# Editing an antibody Fv against a phage head-tail connector protein

The target is a phage head-tail connector protein from Coriobacteriales, possibly a single domain of it.

Target sequence: MALLDEVRSAVRVSDGYYDPELKTLIDAALFDMQNKGVLKEFIGDDENSYPAIVKQAIVLFAKANFGLDNDEADRFMRTYNVIVCSLLNGTGGIAGVGK

Starting Fv: VH: QVQLVQSGAEVKKPGSSVKVSCKASGGDLYGLAIGWVRQAPGQGLEWVGSVIVIYGTANYARKFQGRVTITADKSSNIAYMELTSLRFEDTAVYYCARGFGGGGGDDDSFFFHIMVVWGQGTTVTVSS VL: QSALTQPPSASGSPGQSVTISCTGTYNDIGGHDRVSWYQQHAGKVPKLMIFEVSNRPSGVPDRFSGSKSGNTASLTVSGLQAEDEADYYCSSVDSSLGEVVFGGGTKLTVL

A model of the two together, with the target as the first chain:
Amino acid sequence: MALLDEVRSAVRVSDGYYDPELKTLIDAALFDMQNKGVLKEFIGDDENSYPAIVKQAIVLFAKANFGLDNDEADRFMRTYNVIVCSLLNGTGGIAGVGK
Amino acid sequence: QVQLVQSGAEVKKPGSSVKVSCKASGGDLYGLAIGWVRQAPGQGLEWVGSVIVIYGTANYARKFQGRVTITADKSSNIAYMELTSLRFEDTAVYYCARGFGGGGGDDDSFFFHIMVVWGQGTTVTVSS
Amino acid sequence: QSALTQPPSASGSPGQSVTISCTGTYNDIGGHDRVSWYQQHAGKVPKLMIFEVSNRPSGVPDRFSGSKSGNTASLTVSGLQAEDEADYYCSSVDSSLGEVVFGGGTKLTVL
Repeated sequence: MALLDEVRSAVRVSDGYYDPELKTLIDAALFDMQNKGVLKEFIGDDENSYPAIVKQAIVLFAKANFGLDNDEADRFMRTYNVIVCSLLNGTGGIAGVGK
Repeated sequence: QVQLVQSGAEVKKPGSSVKVSCKASGGDLYGLAIGWVRQAPGQGLEWVGSVIVIYGTANYARKFQGRVTITADKSSNIAYMELTSLRFEDTAVYYCARGFGGGGGDDDSFFFHIMVVWGQGTTVTVSS
Repeated sequence: QSALTQPPSASGSPGQSVTISCTGTYNDIGGHDRVSWYQQHAGKVPKLMIFEVSNRPSGVPDRFSGSKSGNTASLTVSGLQAEDEADYYCSSVDSSLGEVVFGGGTKLTVL
């Protein structure tokens, strides 16, 4: 399943009408992780190489920032930040993969 | 949720420039689109332009083309609108707002058009 | 000149319904569903009431509803209350220009 399809499903929209916004959120999450020091091997140009935990972080970022009202936004961002912290400490989302 | 806090009121002379800031708090700006809307005293709302923060891509209303620059600094979490060659009719409250929703009916012209979370506004007065 | 035409005023008594029209062209209303409505009380910032023609954000009462037919979008306020007294603006996208456009605004008075 393509990353955009996973994000679209996670924010509970059924068509491509919001795809431009979802693509900006995916890119914003990748930029944020890069800016915080996450290694390019986890967040590079090939989305098929992303560890599952990286994809989960992107999904959480999109859920927090997509839409008009989101009472859960702070909780999603806290979980996102926990994942990013884990990636910076060398766990890479999947222990031992690509070390 | 993200809140938008704008810079303070400005009094400017004709022919000068103004740069209004819009700082995000409670969240990061780079997942957002930021629109700018103004309202002259006793008048309606008027779209100035917008920026897609992650890409730095700005769209401007034709009325302001050549006089306005809309930017964002992702590292400082601040968006800006600069308007140059000020005229008396530029006297207005300038709002920033978080944009949402894809642009028009053609995929080639994407920009965000729904203004969801509004800043408090910045009064710009152009007077001699 | 506003790109979208709204009546400058509208009024109703408490409990009644009022409909505010927003008329444009195929490029800004008729050809797509990117119509929004904003409420602005005097001295306050605008608030999004309706987006994508008929959708209400969380926290907007269901007595606010939106629709469109041809090149005209409509905001209907039913069960009118004193606090509904405000200025109302429609907006859309002019797909030929790639711009957000607003109506001139309608001052709603509750009698």

Numbering is sequential along each chain and follows no antibody scheme. Binder residues carry the label VH or VL, and unlabelled residues belong to the target.

The site has a helical surface that includes E21, T24, D27, A28, F31 and D32, with F61 and N65 nearby. Beside it lie the loop residues Y17, F66, G67 and L68.

All structures and binding effects here are computed predictions and should not be taken as measurements. Each mutant is built on the template, the best design so far, and is compared with it. Only edits that improve on the template are carried forward.

## VH F100->N

VH F100, in CDR-H3, rests against Y18, E21, F66, G67 and L68. With asparagine in place, predicted binding is far weaker than for the template.

The model cannot place this mutant reliably. A small polar amide is probably a poor replacement for a ring among so many nonpolar groups.

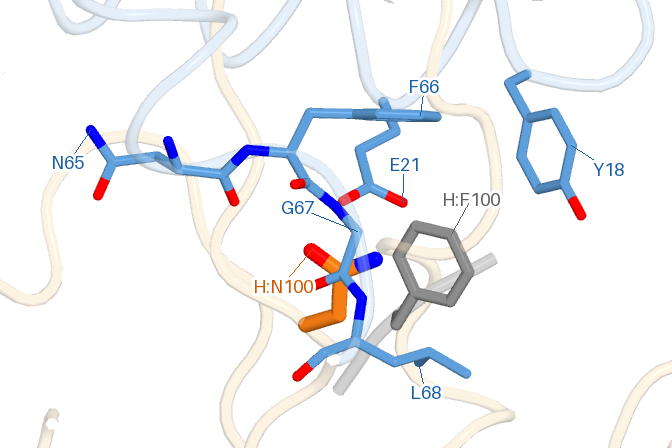
VH F100->N overlaid on the template's pose near Y18, E21, F66 and L68, with the old side chain gray, the new one orange and the target blue. Dashes in these pictures mark polar contacts in a single prediction; some don't hold up in repeat predictions, and the text doesn't count them.

## VH Y55->F + VH R98->P

VH Y55, in CDR-H2, lies against T24 and D27 and hydrogen-bonds to D27. VH R98, in CDR-H3, forms a salt bridge with E21 and hydrogen-bonds to the backbone of N65 and G67. For this mutant, predicted affinity declines sharply.

No dependable pose emerges. Neither new side chain can donate a hydrogen bond, and proline also constrains the backbone, so either edit could be responsible.

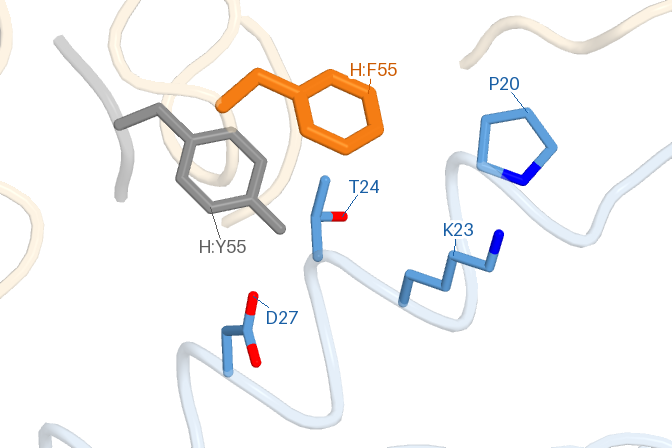
VH Y55->F overlaid on the template's pose, beside K23, T24 and D27.

## VH Y55->E + VH F100->L

These edits replace the tyrosine bonded to D27 and the phenylalanine lying between Y18 and L68. The model says the pair greatly weakens the interface.

The binding geometry is uncertain. Glutamate would bring a negative charge close to D27, and leucine offers less surface than phenylalanine, but the effects cannot be separated.

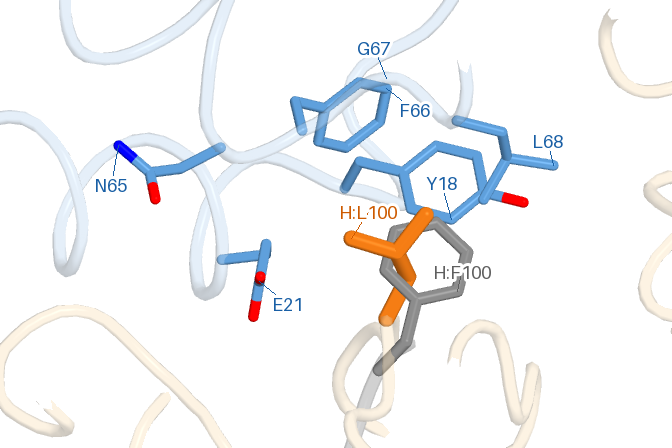
VH F100->L with Y18, E21, F66, G67 and L68.

## VH I54->V + VL R34->G

VH I54, in CDR-H2, sits against T24, D27, A28 and F31, while VL R34, in CDR-L1, only grazes Y17. If both edits are made, binding is likely to be much poorer.

The model settles on no clear pose. Valine may underfill the helical surface, and glycine may loosen CDR-L1.

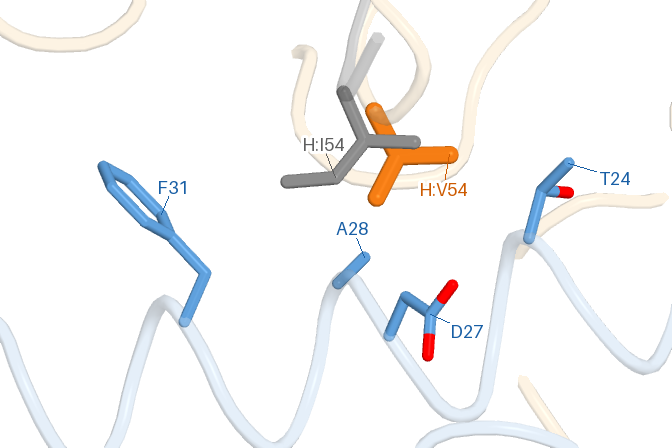
VH I54->V overlaid on the template's pose, facing T24, D27, A28 and F31.

## VH F100->L + VH G101->P

VH F100 reaches from Y18 to L68, and its neighbor VH G101 hydrogen-bonds to E21 through its backbone. With leucine and proline in place, predicted binding is far weaker.

No trustworthy complex results. Proline lacks a backbone NH and could disrupt the bond to E21, although the leucine may also contribute.

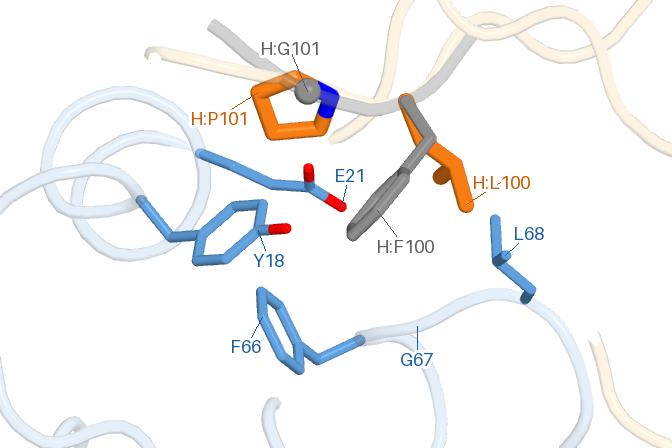
VH F100->L + VH G101->P overlaid on the template's pose, near Y18, E21, F66 and L68.

## VH Y55->F + VL D33->Y

VH Y55 hydrogen-bonds to D27, and VL D33, in CDR-L1, makes only marginal contact with Y17. For this mutant, computed affinity drops steeply.

The pose is again unresolved. Phenylalanine keeps the ring but lacks the hydroxyl, which suggests that the bond to D27 matters. A cost from the bulkier VL residue remains possible.

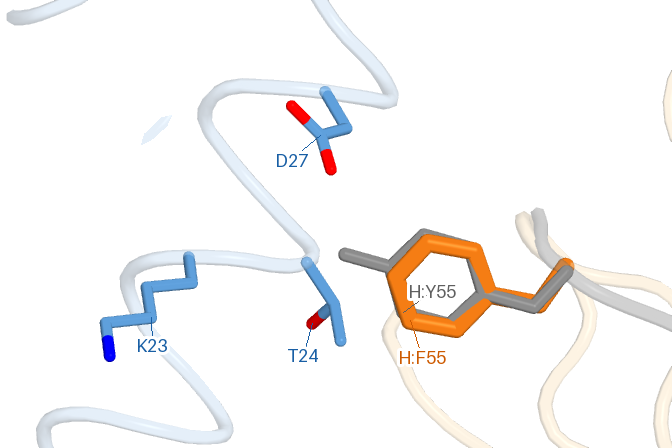
VH Y55->F overlaid on the template's pose, next to K23, T24 and D27.

## VH Y30->F + VH Y55->G

VH Y30, in CDR-H1, covers A28, F31 and D32 and hydrogen-bonds to D32, much as VH Y55 does with D27. The model says these edits weaken the interface severely.

It finds no convincing placement. Both hydroxyls and one ring are gone, which plausibly leaves little to hold the Fv on this helix.

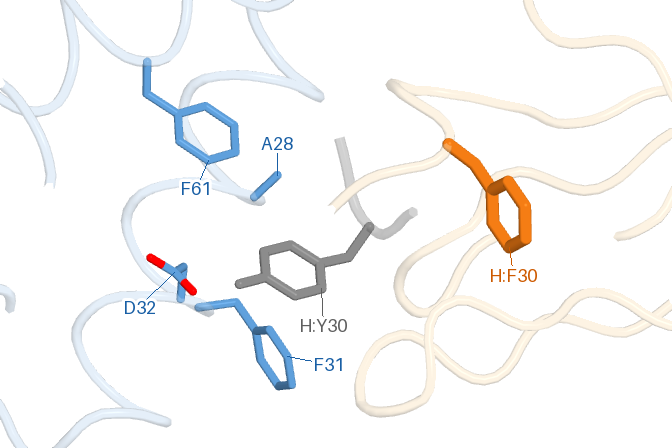
VH Y30->F overlaid on the template's pose, with A28, F31, D32 and F61.

## VH F112->L + VL R34->Y

VH F112, in CDR-H3, leans on E21, and VL R34 brushes Y17. If both are replaced, binding is expected to be far poorer.

The mutant has no reliable pose. The modest original contacts do not explain so large a loss, and the template remains the starting design.

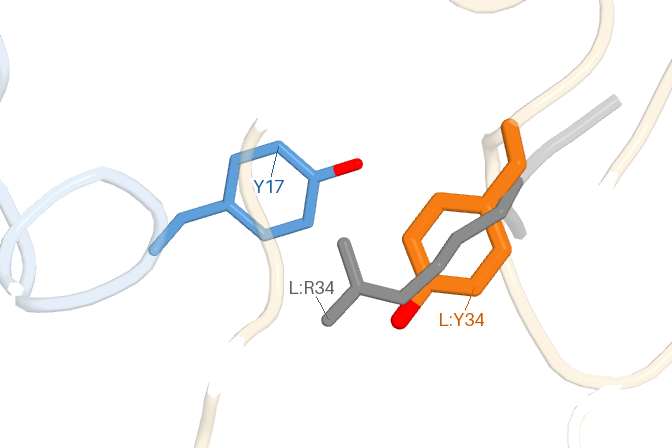
VL R34->Y beside Y17.

## VH D28->L + VH F100->M

VH D28, in CDR-H1, sits close to the like-charged D32. VH F100 touches Y18, E21 and the F66 to L68 loop. With both edits in place, predicted binding is stronger, and this mutant becomes the template.

VH L28 now rests against F61. VH M100 touches only G67 and L68, and VL L48 loses its contact with L68. Trading charge repulsion for a nonpolar contact is a plausible source of the gain, while flexible methionine may preserve enough of the loop contact. Neither edit is tested alone, so the credit goes to the pair.

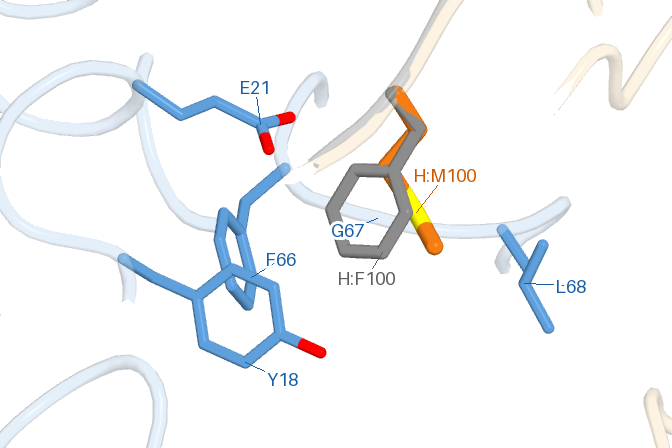
VH F100->M with Y18, E21, F66, G67 and L68.

## VH R98->Y + VH G102->A

In the new template, VH R98 hydrogen-bonds to the backbone of N65 and G67, and VH G102, in CDR-H3, skims Y17 and Y18. For this mutant, predicted affinity declines.

VH Y98 makes no consistent target contact, and VH A102 only brushes Y17. VL S58 gains a contact with D69, while VH F112 leaves E21. Tyrosine apparently cannot reproduce arginine's backbone bonds, though the alanine may share the cost.

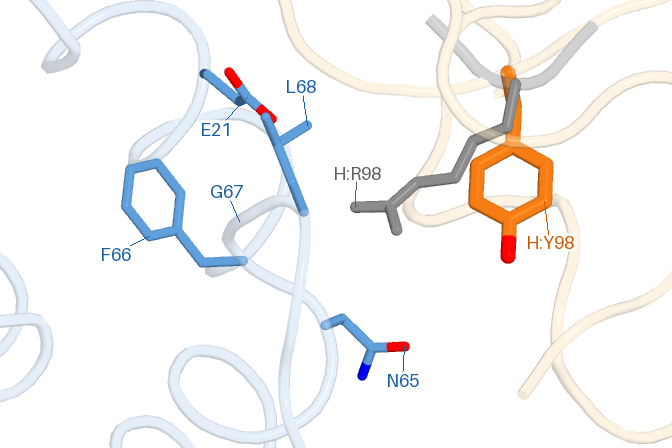
VH R98->Y near E21, N65, F66 and G67.

## VH Y30->W

VH Y30 lies over A28, F31 and D32 and hydrogen-bonds to D32. The model says tryptophan weakens the interface.

The larger ring touches the same residues but loses the hydrogen bond. Because this edit comes alone, it is good evidence that the position benefits from a well-placed donor as well as an aromatic surface.

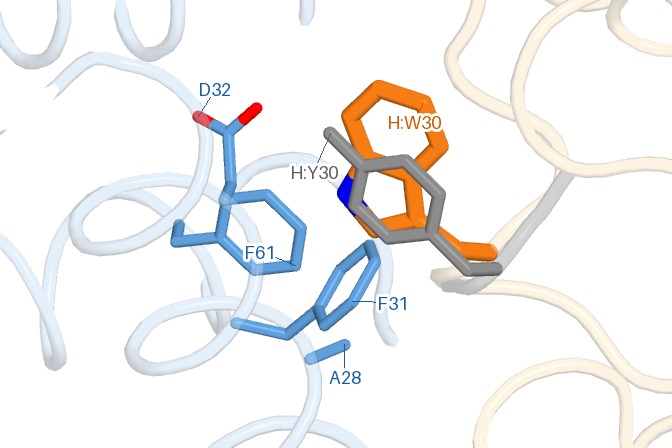
VH Y30->W facing A28, F31, D32 and F61.

## VH I54->L

VH I54 fits against T24, D27, A28 and F31. If it becomes leucine, binding is likely to be poorer.

VH L54 keeps D27, A28 and F31 but loses T24, and VH F110 slips away from P20. These side chains are isomers, so shape is the likely issue: isoleucine branches nearer the backbone and seems to fit the helix better.

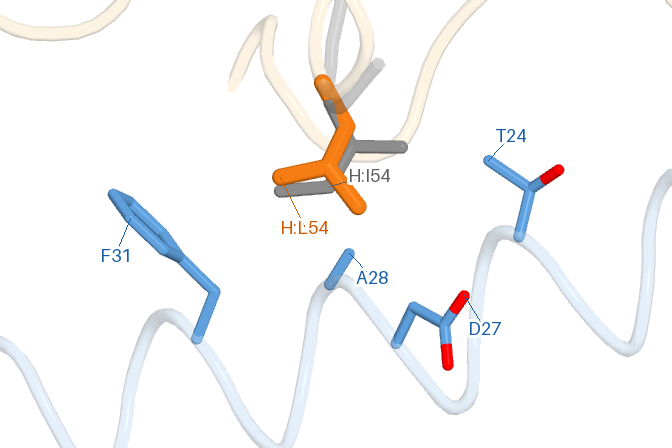
VH I54->L against T24, D27, A28 and F31.

## VH G101->H

VH G101 has no side chain and meets E21 through a backbone hydrogen bond. With histidine in place, predicted binding is far stronger, and the mutant becomes the template.

VH H101 keeps that bond, nestles against P20, E21 and T24, and adds hydrogen bonds to E21, T24 and the backbone of P20. Imidazole can both donate and accept, and it probably fills a polar space that glycine leaves empty.

Its surroundings also shift. VH M100 gains E21 and F66 but leaves L68, and VH H113 reaches Y17. VH I54 loses A28, and VH F110 loses P20.

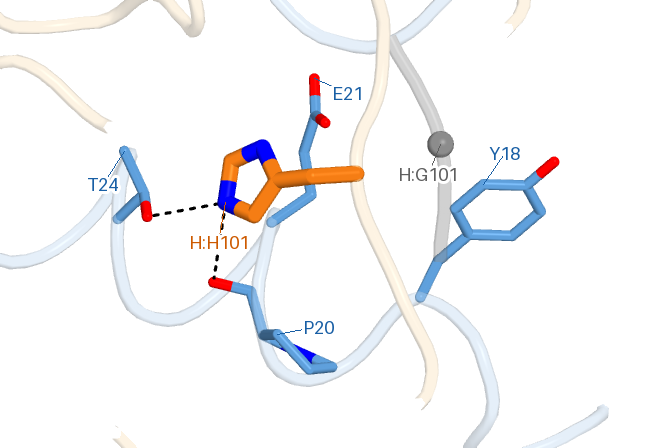
VH G101->H with Y18, P20, E21 and T24.

## VH G102->S + VL R34->E

VH G102 now grazes Y17 and P20, and VL R34 lies against Y17. For this mutant, predicted affinity falls sharply.

Both new side chains touch and hydrogen-bond to Y17, and VH S102 also meets Y18. VH I54 regains A28 and VH M100 regains L68, but VH H113 loses its hold on Y17 and VL P57 leaves L68. The new bonds may displace a better arrangement, and adding a negative charge against an acidic target could also hurt.

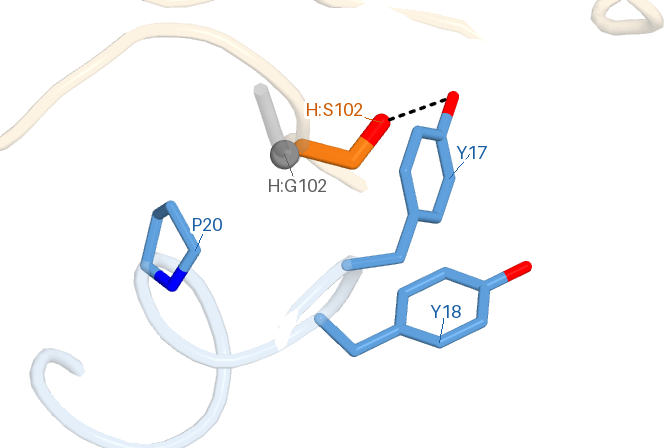
VH G102->S near Y17, Y18 and P20.

## VH Y30->F + VH Y55->R

These tyrosines hydrogen-bond to D32 and D27, respectively. The model says the two edits greatly weaken the interface.

No credible pose is found. Arginine could in principle pair with D27, but any such benefit evidently fails to offset losing one tyrosine's ring and the other's hydroxyl.

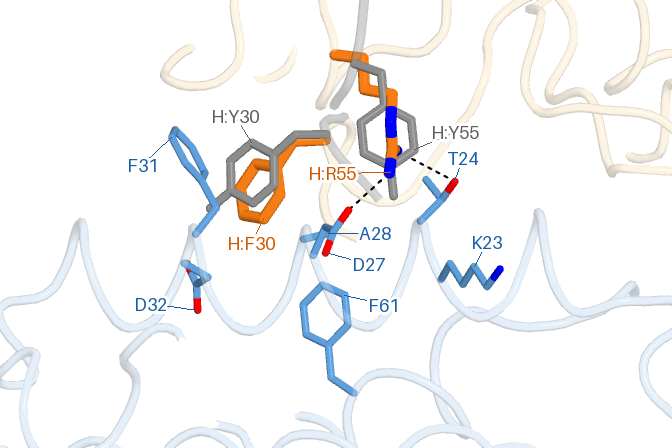
VH Y30->F + VH Y55->R with T24, D27, A28, F31 and D32.

## VH I54->K

VH I54 contacts T24, D27 and F31 in this template. If lysine takes its place, binding is expected to be much poorer.

The model cannot dock the mutant with confidence. Although D27 is close, a long charged chain probably suits this spot less well than a compact, branched, nonpolar one.

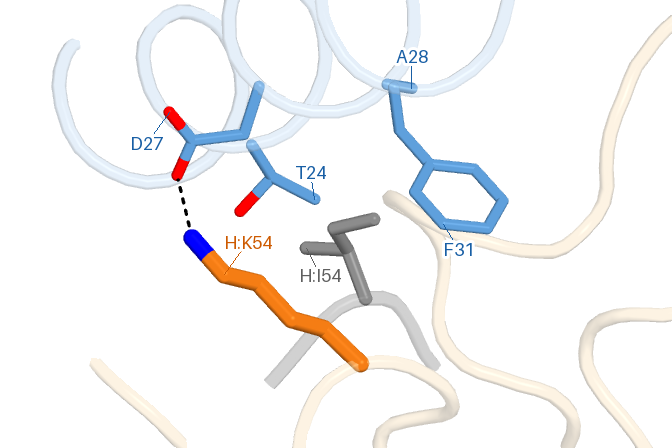
VH I54->K beside T24, D27, A28 and F31.

## VH G102->W + VL P57->F

VH G102 lightly touches Y17 and P20, and VL P57, in CDR-L2, rests on L68. With both aromatic rings in place, predicted binding is far weaker.

VH W102 lies against Y17, and VL F57 keeps the L68 contact. However, Y17 loses its hydrogen bonds to VH H113 and the VH G103 backbone, and VH M100 shifts from G67 to L68. The added bulk may push CDR-H3 out of position, though either edit could contribute.

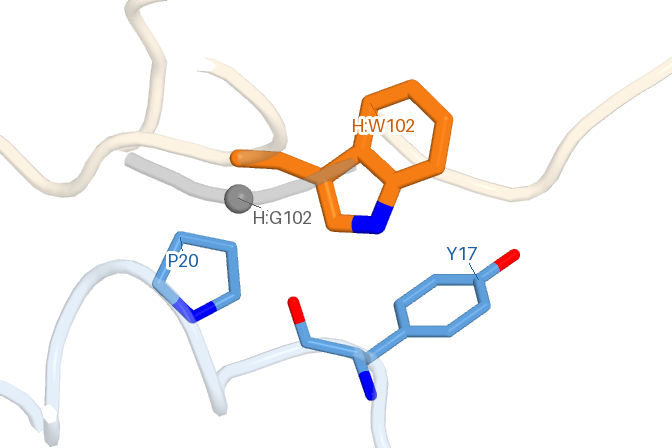
VH G102->W next to Y17 and P20.

## VH G102->A

Here VH G102, with its slight contact to Y17 and P20, is changed alone. For the alanine mutant, predicted affinity declines, and the template stays.

VH A102 touches Y17 and Y18, and VL R34 gains a hydrogen bond to Y17, so the contacts do not explain the loss. Every mutant altering this glycine fares worse, which suggests that the loop needs its backbone freedom.

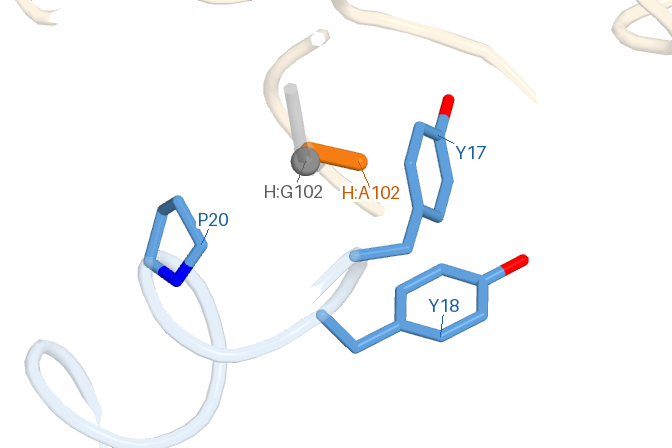
VH G102->A with Y17, Y18 and P20.

## The resulting design

The best design carries VH D28->L + VH F100->M + VH G101->H. Its predicted binding is far better than the starting Fv's, and confidence in the modelled interface is moderate.

Final Fv: VH: QVQLVQSGAEVKKPGSSVKVSCKASGGLLYGLAIGWVRQAPGQGLEWVGSVIVIYGTANYARKFQGRVTITADKSSNIAYMELTSLRFEDTAVYYCARGMHGGGGDDDSFFFHIMVVWGQGTTVTVSS VL: QSALTQPPSASGSPGQSVTISCTGTYNDIGGHDRVSWYQQHAGKVPKLMIFEVSNRPSGVPDRFSGSKSGNTASLTVSGLQAEDEADYYCSSVDSSLGEVVFGGGTKLTVL

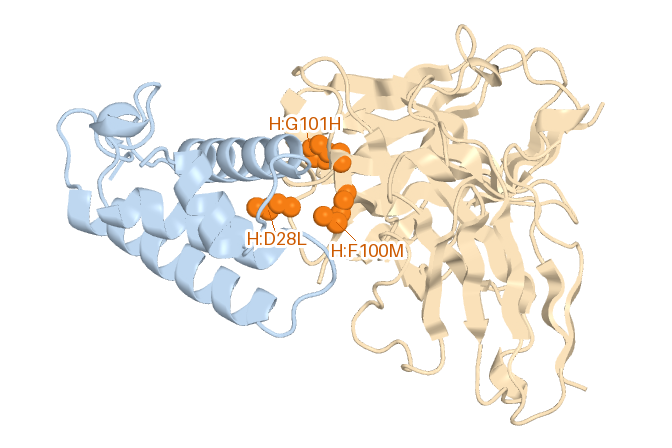
The final complex, with the target pale blue, the binder pale orange and the side chains that differ from the start as orange spheres.

## What this target wants from a binder

Along the helical surface, the predictions favor rings that also make hydrogen bonds: VH H101 at P20, E21 and T24, VH Y30 at D32, and VH Y55 at D27. Histidine gives the clearest single gain, whereas the evidence for VH Y55 comes only from paired edits. VH I54 is best left as isoleucine, against T24, D27 and F31.

At the loop, the predictions favor VH R98, which bonds to the backbone of N65 and G67 and forms a salt bridge with E21. Methionine at VH 100 is favored together with leucine at VH 28, near D32 and F61. In the final model, VH I114, VH V116, VL L48, VL F51 and VL P57 surround L68 with nonpolar groups, while VH G103 and VH H113 hydrogen-bond to Y17.

The results argue against a small polar residue at VH 100, lysine at VH 54 and any tested side chain at VH 102. Less directly, they discourage acidic residues beside D27 or D32, proline at VH 98 or VH 101, and removing the tyrosine hydroxyls. Around Y17, extra contacts alone do not bring better predicted binding.